# Design review: a nanobody against ribosomal protein bS20

The target is bS20, a protein of the small ribosomal subunit in Enterobacterales, and the binder is a 117-residue nanobody. Every structure and effect described here is a computational prediction of the interface, not a measurement.

Target: MKSSKKRIKQSEKLRRNNMRRKSMIKTFTKRVLSFLSNKDIEQAKYYFNRVQSILDRFSQKNVIHRNKASRKKSRLSKKINQISKLL

Starting design: QVQLVESGGGLVQAGDSLRLSCAASGRTGSFPLMGWFRQAPGKERERVASINLDGSKTDYADSVKGRFTISRDNAKRTLYLQMNTLKPEDTAVYYCAAADGNLNMYWGQGTQVTVSS

The two are predicted to dock like this:
């Protein structure tokens, strides 16, 4: 039966992809802190946006999260504007 | 919950010095960026000085360069502003500000500095 092996391979692929995403979140979060310590808000914004994009992809299969995505975008813009005042 | 508490404000004469302190408390890690802002009556809040985590990078408003010095003590979680050669135009409410690694920004309640001529 072809479908049983296909499901197992698909499940393993999804697991590996999720582990890569968690590792990228950790790496990019560390970069945000490093760039803030160097007063480089543009690079900090870039990696913070990458973390949010990865988190949004994890939740994209649920329509309820559209309102959350809009609020996150608005909150991120407000945070960036506030922090830019420290540079 | 992060709290920033300023102290050291007061009434002084032109030419005097003051040292402001800002103590950070709560369950947050380090603050990659911290700074001092001020707001005079009828004016917008303006940045006075800022400092990064290890103190290697600082910035100052042109109006305070050479007179004010920002510093921090990470072990005490305290930010300082040494204000020398104070002028009446330095009269304002001074605010402590900090940004954490999640881009959250925190503000203190402010401390009044009044410089009489």
């Amino acid at each position: 039966m072809k479908s049983s092996k296909k499901r197992i391979k698909q499940s393993e692929k999804l697991r590996r992809n999720n582990m890569r995403r968690k590792s990228m979140i950790k790496t990019f979060t560390k970069r945000v802190l490093s760039f803030l310590s160097n007063k480089d808000i543009e690079q900090a914004k870039y990696y913070f946006n990458r973390v949010q994009s990865i988190l949004d992809r994890f939740s994209q299969k649920n329509v309820i999260h559209r309102n959350k995505a809009s609020r996150k975008k608005s909150r991120l813009s407000k945070k960036i504007n506030q922090i830019s005042k420290l540079l | 919950q992060v709290q920033l508490v300023e102290s050291g404000g007061g009434l002084v004469q032109a030419g005097d010095s003051l040292r402001l302190s800002c103590a950070a408390s709560g369950r947050t890690g380090s603050f990659p960026l911290m700074g001092w802002f001020r707001q005079a009556p009828g004016k917008e809040r303006e940045r006075v000085a800022s400092i990064n985590l290890d103190g290697s990078k600082t910035d100052y408003a042109d109006s305070v360069k050479g007179r004010f010095t920002i510093s921090r003590d990470n072990a005490k979680r305290t930010l300082y502003l040494q204000m020398n050669t104070l002028k009446p135009e330095d009269t304002a409410v001074y605010y402590c500000a900090a940004a954490d690694g999640n881009l959250n920004m925190y503000w203190g309640q402010g401390t009044q500095v009044t410089v009489s001529s």

Numbering is sequential along each chain. The starting design spans two target helices and the loop following the first. Its CDR3 lies against target Leu36, Phe48, Lys79, Gln82, Ile83 and Leu86, while CDR2 makes polar contacts with the target's Ser37 to Lys39 stretch. The binder's Leu33, Phe37, Arg47 and Ser50 gather around target Leu86, next to the C-terminus.

Each mutant is compared with the parent, the best design at that point. Substitutions always refer to the binder.

## The C-terminal helix and the Lys39 loop

Ala99Leu enlarges a CDR3 residue that rests on target Ile83. If it is introduced, the predicted verdict for binding is impairment. The mutant has no reliable placement on the target, so the cause is uncertain, though leucine may not fit among this parent's side chains.

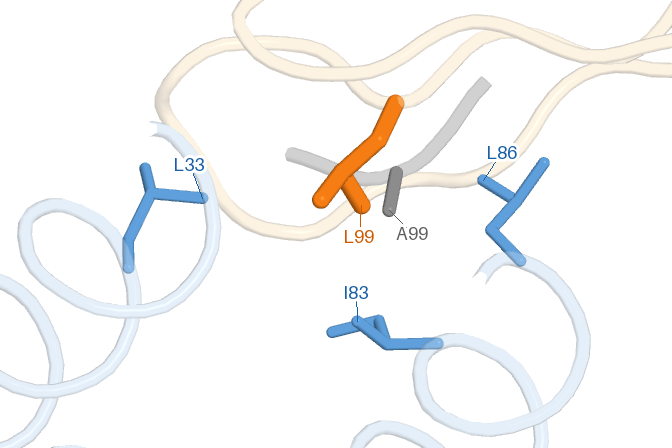
Ala99Leu near target Leu33, Ile83 and Leu86, with the old side chain gray, the new one orange and target residues blue. In every panel, a dashed line is a polar contact in that particular model; the discussion ignores those that don't recur across predictions.

Leu33Ile + Ser50Gln + Asn102Ser touches all three CDRs. Binder Leu33 contacts target Leu36, Lys39, Leu86 and Leu87; Ser50 hydrogen-bonds to Lys39 and the Leu86 backbone; Asn102 grazes Phe48 and Lys79. This variant probably binds far worse. No convincing complex emerges. Altered branching at 33 or extra length at 50 could disturb the fit around Leu86, but the effects cannot be separated.

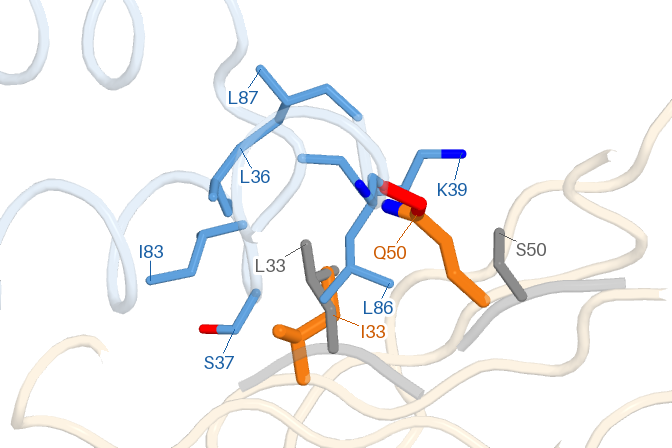
Leu33Ile and Ser50Gln with target Leu36, Lys39, Leu86 and Leu87.

Lys57Leu + Met105Leu replaces a lysine lying on target Asn38 and Lys39, hydrogen-bonded to the Asn38 backbone, and a methionine covering Gln82, Ile83 and Leu86. Once both are introduced, the modelled interaction strengthens, and this mutant becomes the parent. Leu57 keeps the packing without the hydrogen bond, and Leu105 contacts only Gln82. Elsewhere, Asn52 gains a hydrogen bond to target Asn38 and Ser50 loses its bond to Lys39. Binder Arg47 also no longer sits close to Lys39, so reduced charge repulsion may contribute, but neither substitution can claim the gain alone.

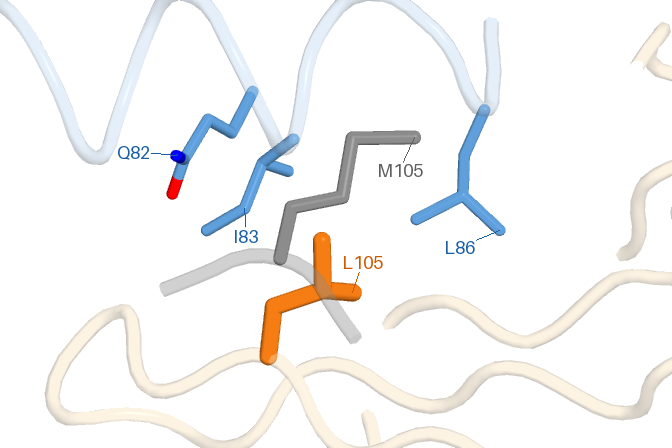
Met105Leu beside target Gln82, Ile83 and Leu86.

## CDR3 between the helices

Gly101Arg + Leu103Tyr alters a glycine that skims target Thr29, Lys30 and Leu33, and a leucine nestled among Thr29, Leu33, Lys79, Ile80 and Ile83. The prediction is no gain, no loss, and the parent stays. Tyr103 keeps those contacts and adds hydrogen bonds to the backbone of target Thr29 and Leu33, while Arg101 stays peripheral. The new bonds may only repay the cost of burying a hydroxyl.

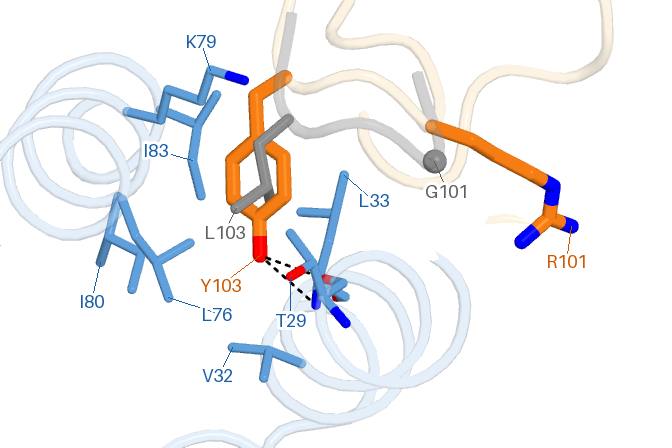
Leu103Tyr and Gly101Arg with target Thr29, Leu33, Lys79, Ile80 and Ile83.

Gly101Asp + Leu103His changes the same peripheral glycine and well-packed leucine. With the parent as baseline, it sharply lowers predicted affinity. No dependable binding mode is found. Histidine may be too polar for the largely hydrophobic patch, although the aspartate could also be responsible.

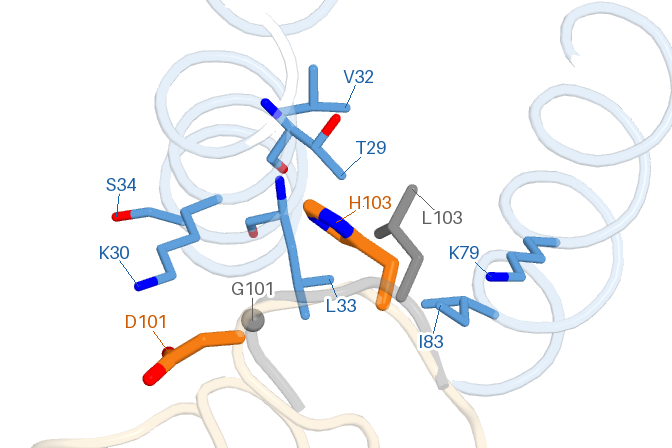
Leu103His and Gly101Asp, laid onto the parent's pose, near target Thr29, Lys30, Leu33 and Ile83.

## The rim and the surroundings of Leu86

Asn52Ser + Gly101Ser + Asn104Glu replaces Asn52, which lies on target Ser37 and hydrogen-bonds to Asn38, along with two marginal residues, Gly101 by the first helix and Asn104 by Lys79. If these are introduced, the computed verdict is severe impairment. The complex cannot be modelled with confidence. A serine too short to reach Asn38 is one possible cause, and lost flexibility at 101 is another.

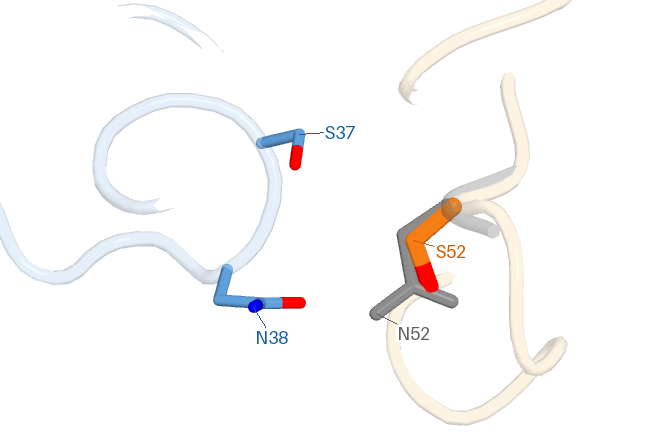
Asn52Ser, laid onto the parent's pose, beside target Ser37 and Asn38.

Leu33Lys puts a charge on the CDR1 residue that now contacts target Ser37, Leu86 and Leu87. The variant probably binds much worse. Its placement is unresolved, but the likely problem is an amino group that must shed water to sit against two leucines.

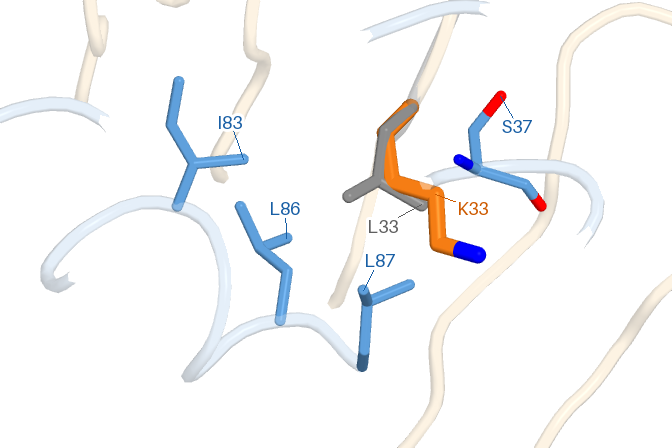
Leu33Lys, laid onto the parent's pose, with target Ser37, Leu86 and Leu87.

Ser50Gly + Ala97Gly + Leu103Pro removes a hydroxyl bonded to the backbone of target Leu86, a methyl just reaching Leu86, and the leucine between the helices. Once these are introduced, the predicted interaction weakens greatly. No credible arrangement remains. All three remove side-chain material, and proline may also distort CDR3.

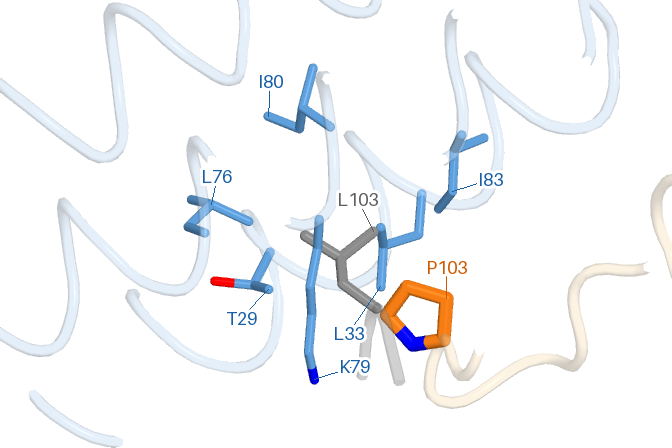
Leu103Pro among target Thr29, Leu33, Lys79, Ile80 and Ile83.

Gly35Ala adds a methyl to a CDR1 residue that scarcely reaches target Leu86. This one is a keeper, predicted to bind better, and becomes the parent. Ala35 now packs against Leu86, apparently filling a small gap. The gain comes even though Ser50 loses its hydrogen bond to the Leu86 backbone.

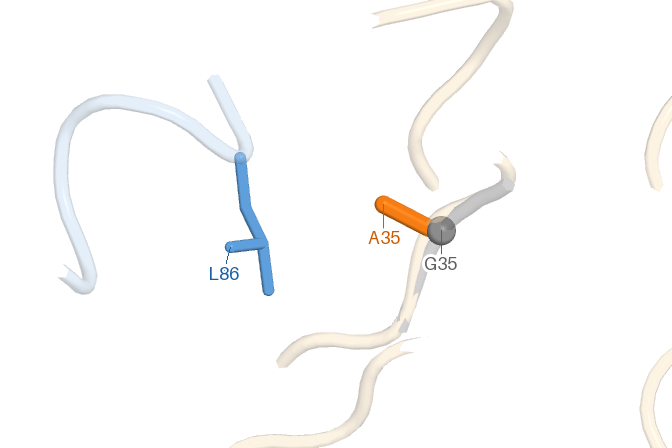
Gly35Ala next to target Leu86.

## Lys79 and the CDR2 and CDR3 contacts

Asn104Glu, this time alone, puts an acid where the asparagine brushes target Lys79. It keeps predicted affinity about at baseline and is not carried forward. Glu104 does form a salt bridge with Lys79, but a charge pair at the rim competes with water and may yield little.

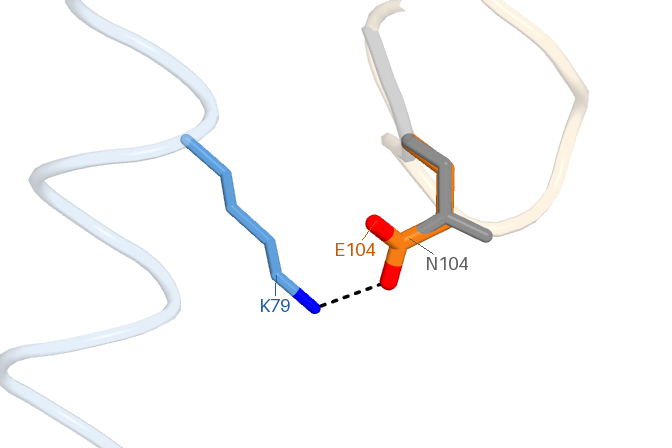
Asn104Glu beside target Lys79.

Leu57Lys + Ala99Leu + Leu103Tyr revisits three sites. Leu57 lies on target Asn38 and Lys39, Ala99 on target Leu33 and Ile83, and Leu103 between the helices. If they are introduced together, the predicted verdict is improvement, and the mutant becomes the parent.

The restored Lys57 packs on Lys39 and forms a salt bridge with target Asp40, while binder Asp59 loses its bridge to Lys39. Leu99 covers Ile83 and Leu86. Tyr103 lies along target Leu33, Ser34 and Ser37, with a backbone hydrogen bond to Lys79. Ser50 gains hydrogen bonds to Lys39 and the backbone of Leu86 and Leu87.

Ala99Leu was unfavorable alone in the starting design, and Leu103Tyr was part of a neutral pair. The tyrosine's new position may leave room for Leu99, which suggests that these neighbors need to be judged together.

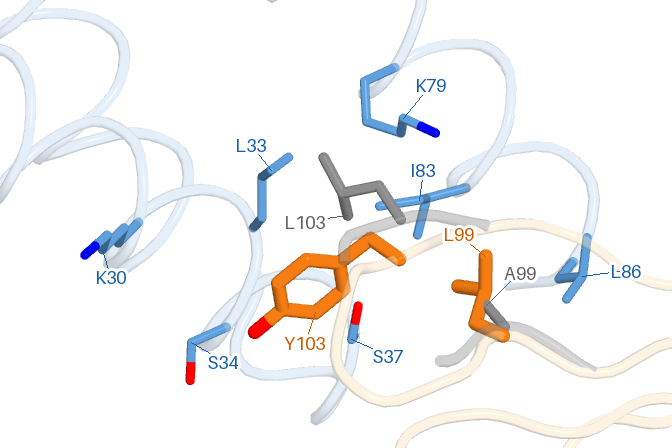
Leu103Tyr and Ala99Leu, with the old binder laid onto the new pose, near target Leu33, Ser34, Ser37, Lys79, Ile83 and Leu86.

Ala35Gly + Lys57Arg takes the methyl off target Leu86 and replaces the lysine paired with Asp40. The variant probably binds far worse. Gly35 hardly reaches Leu86, and Arg57 hydrogen-bonds to the Lys39 backbone and touches Asp40 without a salt bridge. Binder Leu33 also loses Ser37 and Leu87, and Arg47 loses Leu86. Reopening the gap at 35 fits the earlier result there, though arginine may share the blame.

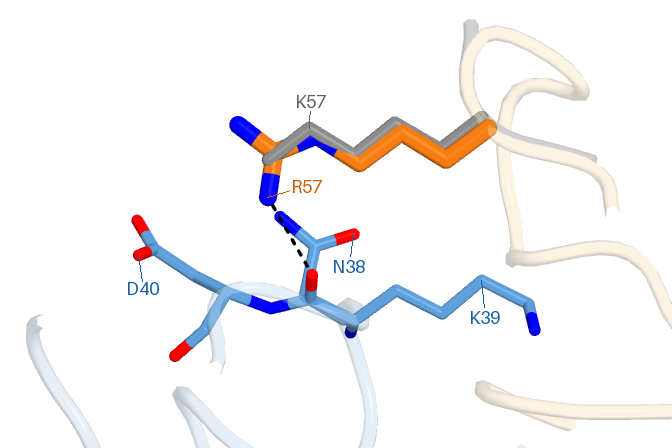
Lys57Arg with target Asn38, Lys39 and Asp40.

Pro32Tyr + Tyr103Phe + Leu105Met changes a proline grazing target Ser37, the tyrosine along the first helix, and a leucine now on Gln82 and Leu86. Once they are introduced, the modelled interaction weakens markedly. Tyr32 packs on Ser37, and Phe103 and Met105 keep their predecessors' contacts. Binder Leu33 shifts from Ser37 to Lys39 and Arg47 leaves Leu86, but the contacts do not explain so large a loss.

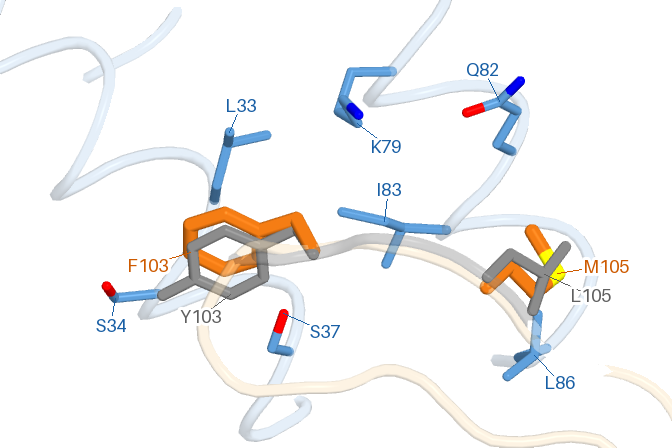
Tyr103Phe and Leu105Met with target Leu33, Ser34, Ser37, Gln82 and Leu86.

Asn52Lys + Leu105Phe replaces the hydrogen-bond partner of target Asn38 and the leucine on Gln82 and Leu86. This variant is a drop, expected to bind much worse. It has no trustworthy docked structure. Lysine may lose the Asn38 bond while bringing a positive charge near Lys39, or the ring may crowd the helix.

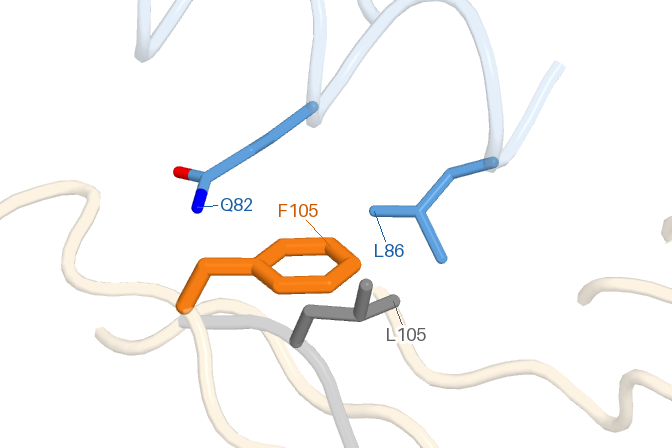
Leu105Phe against target Gln82 and Leu86.

## The target's C-terminus and its neighbors

Pro32Thr + Ser50Arg + Leu99Tyr alters the proline near target Ser37, the serine bonded to Lys39 and the terminal backbone, and the leucine on Ile83 and Leu86. Against the parent, it greatly lowers predicted affinity. The binder's position is left uncertain. Arginine seems poorly suited to a serine-sized space beside Lys39, but the other substitutions may contribute.

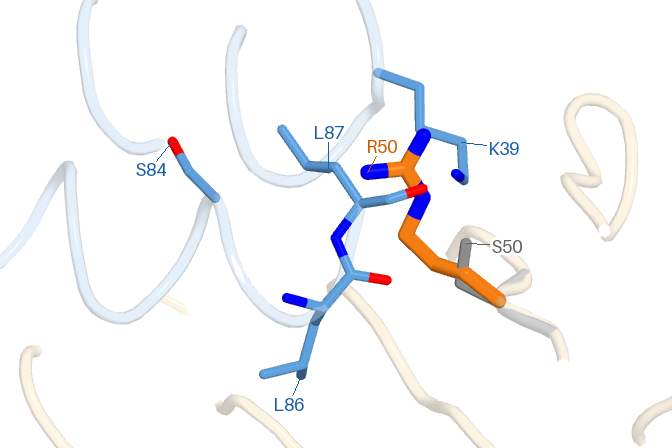
Ser50Arg, laid onto the parent's pose, near target Lys39, Leu86 and Leu87.

Ser50Ile alone replaces the hydroxyl that bonds to target Lys39 and the backbone of Leu86 and Leu87. If it is introduced, the computed verdict is major impairment. Ile50 packs on Leu86 but makes none of those bonds. Binder Ala35 and Arg47 lose Leu86, and binder Leu33 loses Leu87, which suggests that the bulk displaces its neighbors. A regained salt bridge from Asp59 to Lys39 does not compensate.

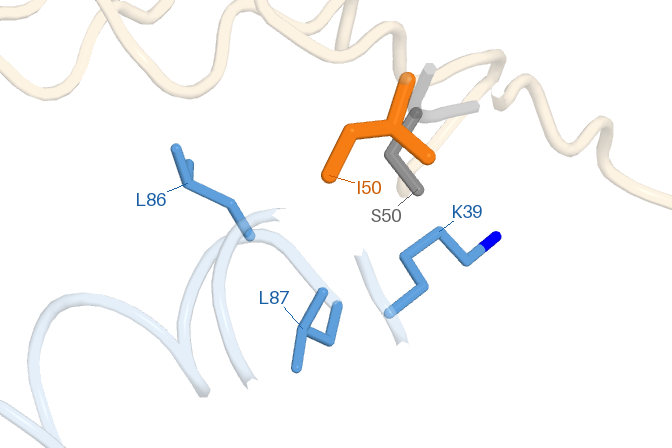
Ser50Ile with target Lys39, Leu86 and Leu87.

Leu33Phe enlarges the binder residue that meets target Ser37, Leu86 and Leu87. The variant probably binds far worse. No well-defined complex results. Since lysine also fares badly here, the site seems to need leucine's shape as well as its hydrophobicity.

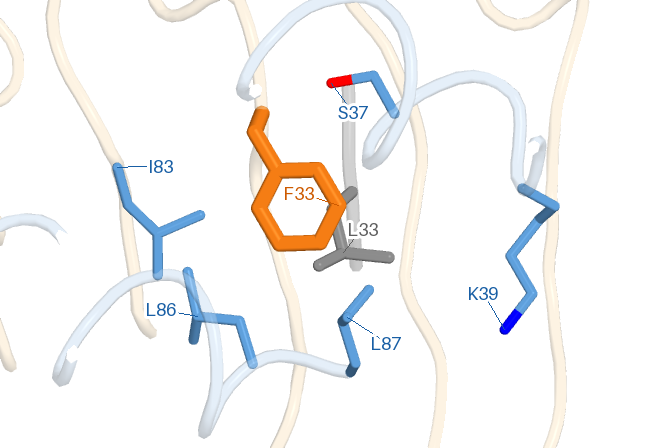
Leu33Phe among target Ser37, Lys39, Leu86 and Leu87.

Ala35Leu + Asn52Tyr + Asn104Gln enlarges the residues on target Leu86, on Asn38 and near Lys79. Once these are introduced, the predicted interaction weakens severely. The mutant cannot be placed reliably. A gap that suits a methyl may not hold leucine, and tyrosine may disrupt the Asn38 contact.

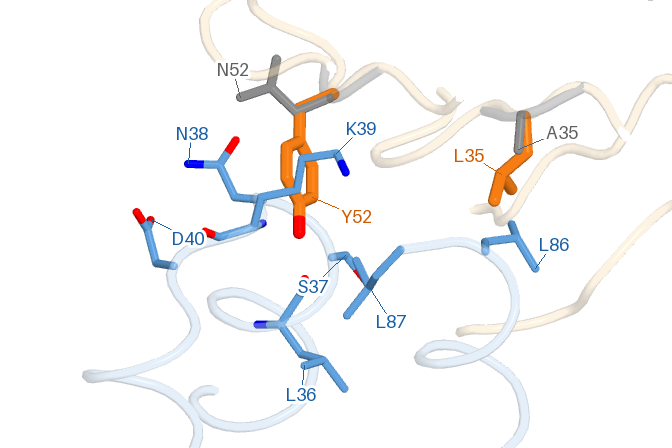
Asn52Tyr and Ala35Leu, laid onto the parent's pose, near target Ser37, Asn38, Lys39 and Leu86.

Leu99Phe + Tyr103His + Asn104Gln changes the leucine on target Ile83 and Leu86, the tyrosine on Leu33, Ser34 and Ser37, and the asparagine near Lys79. It is another drop, predicted to bind worse. Phe99 adds Gln82, and Gln104 remains marginal. His103 keeps target Leu33 and the backbone bond to Lys79 but loses both serines, so reduced coverage of the first helix is a plausible cause.

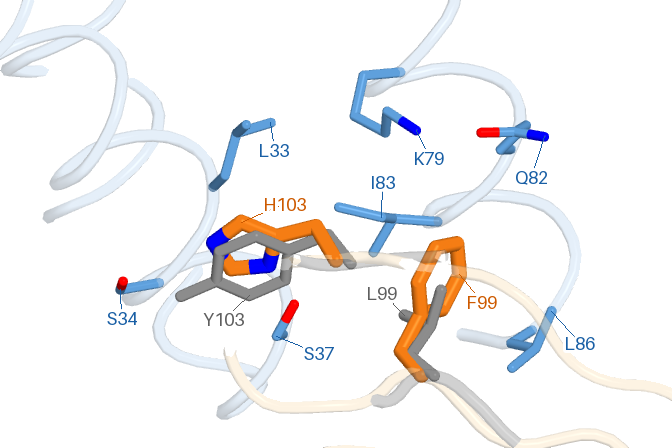
Tyr103His and Leu99Phe with target Leu33, Ser34, Ser37, Gln82, Ile83 and Leu86.

## What this target asks of a binder

The best design carries Gly35Ala + Ala99Leu + Leu103Tyr + Met105Leu, with position 57 back at lysine. It is predicted to bind far better than the starting design, with moderate confidence in the modelled interface.

Final design: QVQLVESGGGLVQAGDSLRLSCAASGRTGSFPLMAWFRQAPGKERERVASINLDGSKTDYADSVKGRFTISRDNAKRTLYLQMNTLKPEDTAVYYCAALDGNYNLYWGQGTQVTVSS

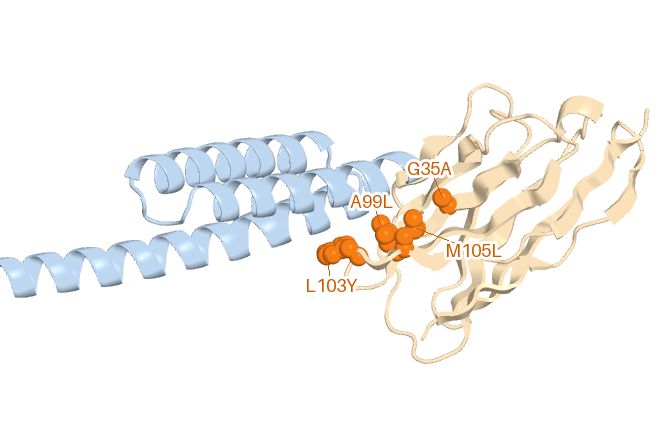
The whole final complex, with the target pale blue, the binder pale orange and the side chains that differ from the start as orange spheres.

The predictions favor a close hydrophobic fit around target Leu86, supplied by the binder's Leu33, Ala35, Phe37, Leu99 and Leu105, with Arg47 also packing there and bonding to the Leu87 backbone. The evidence is most direct for leucine at 33 and alanine at 35. Leucine at 99 is favored only in combination, with Tyr103 lying along the target's first helix.

Next to this core, they favor compact hydrogen-bonding residues: Ser50 for target Lys39 and the terminal backbone, and Asn52 for Asn38, although position 52 is never varied alone. Lys57 pairs with target Asp40 in the best design, but leucine serves there in earlier parents.

The predictions argue against a charge or a ring at binder position 33, and against trading the hydroxyl at 50 for hydrophobic bulk. Mutants carrying histidine or proline at 103, or aromatic residues at 99 or 105, also fare worse, always alongside other substitutions. An added salt bridge to target Lys79 brings no predicted gain, whereas one methyl against Leu86 does.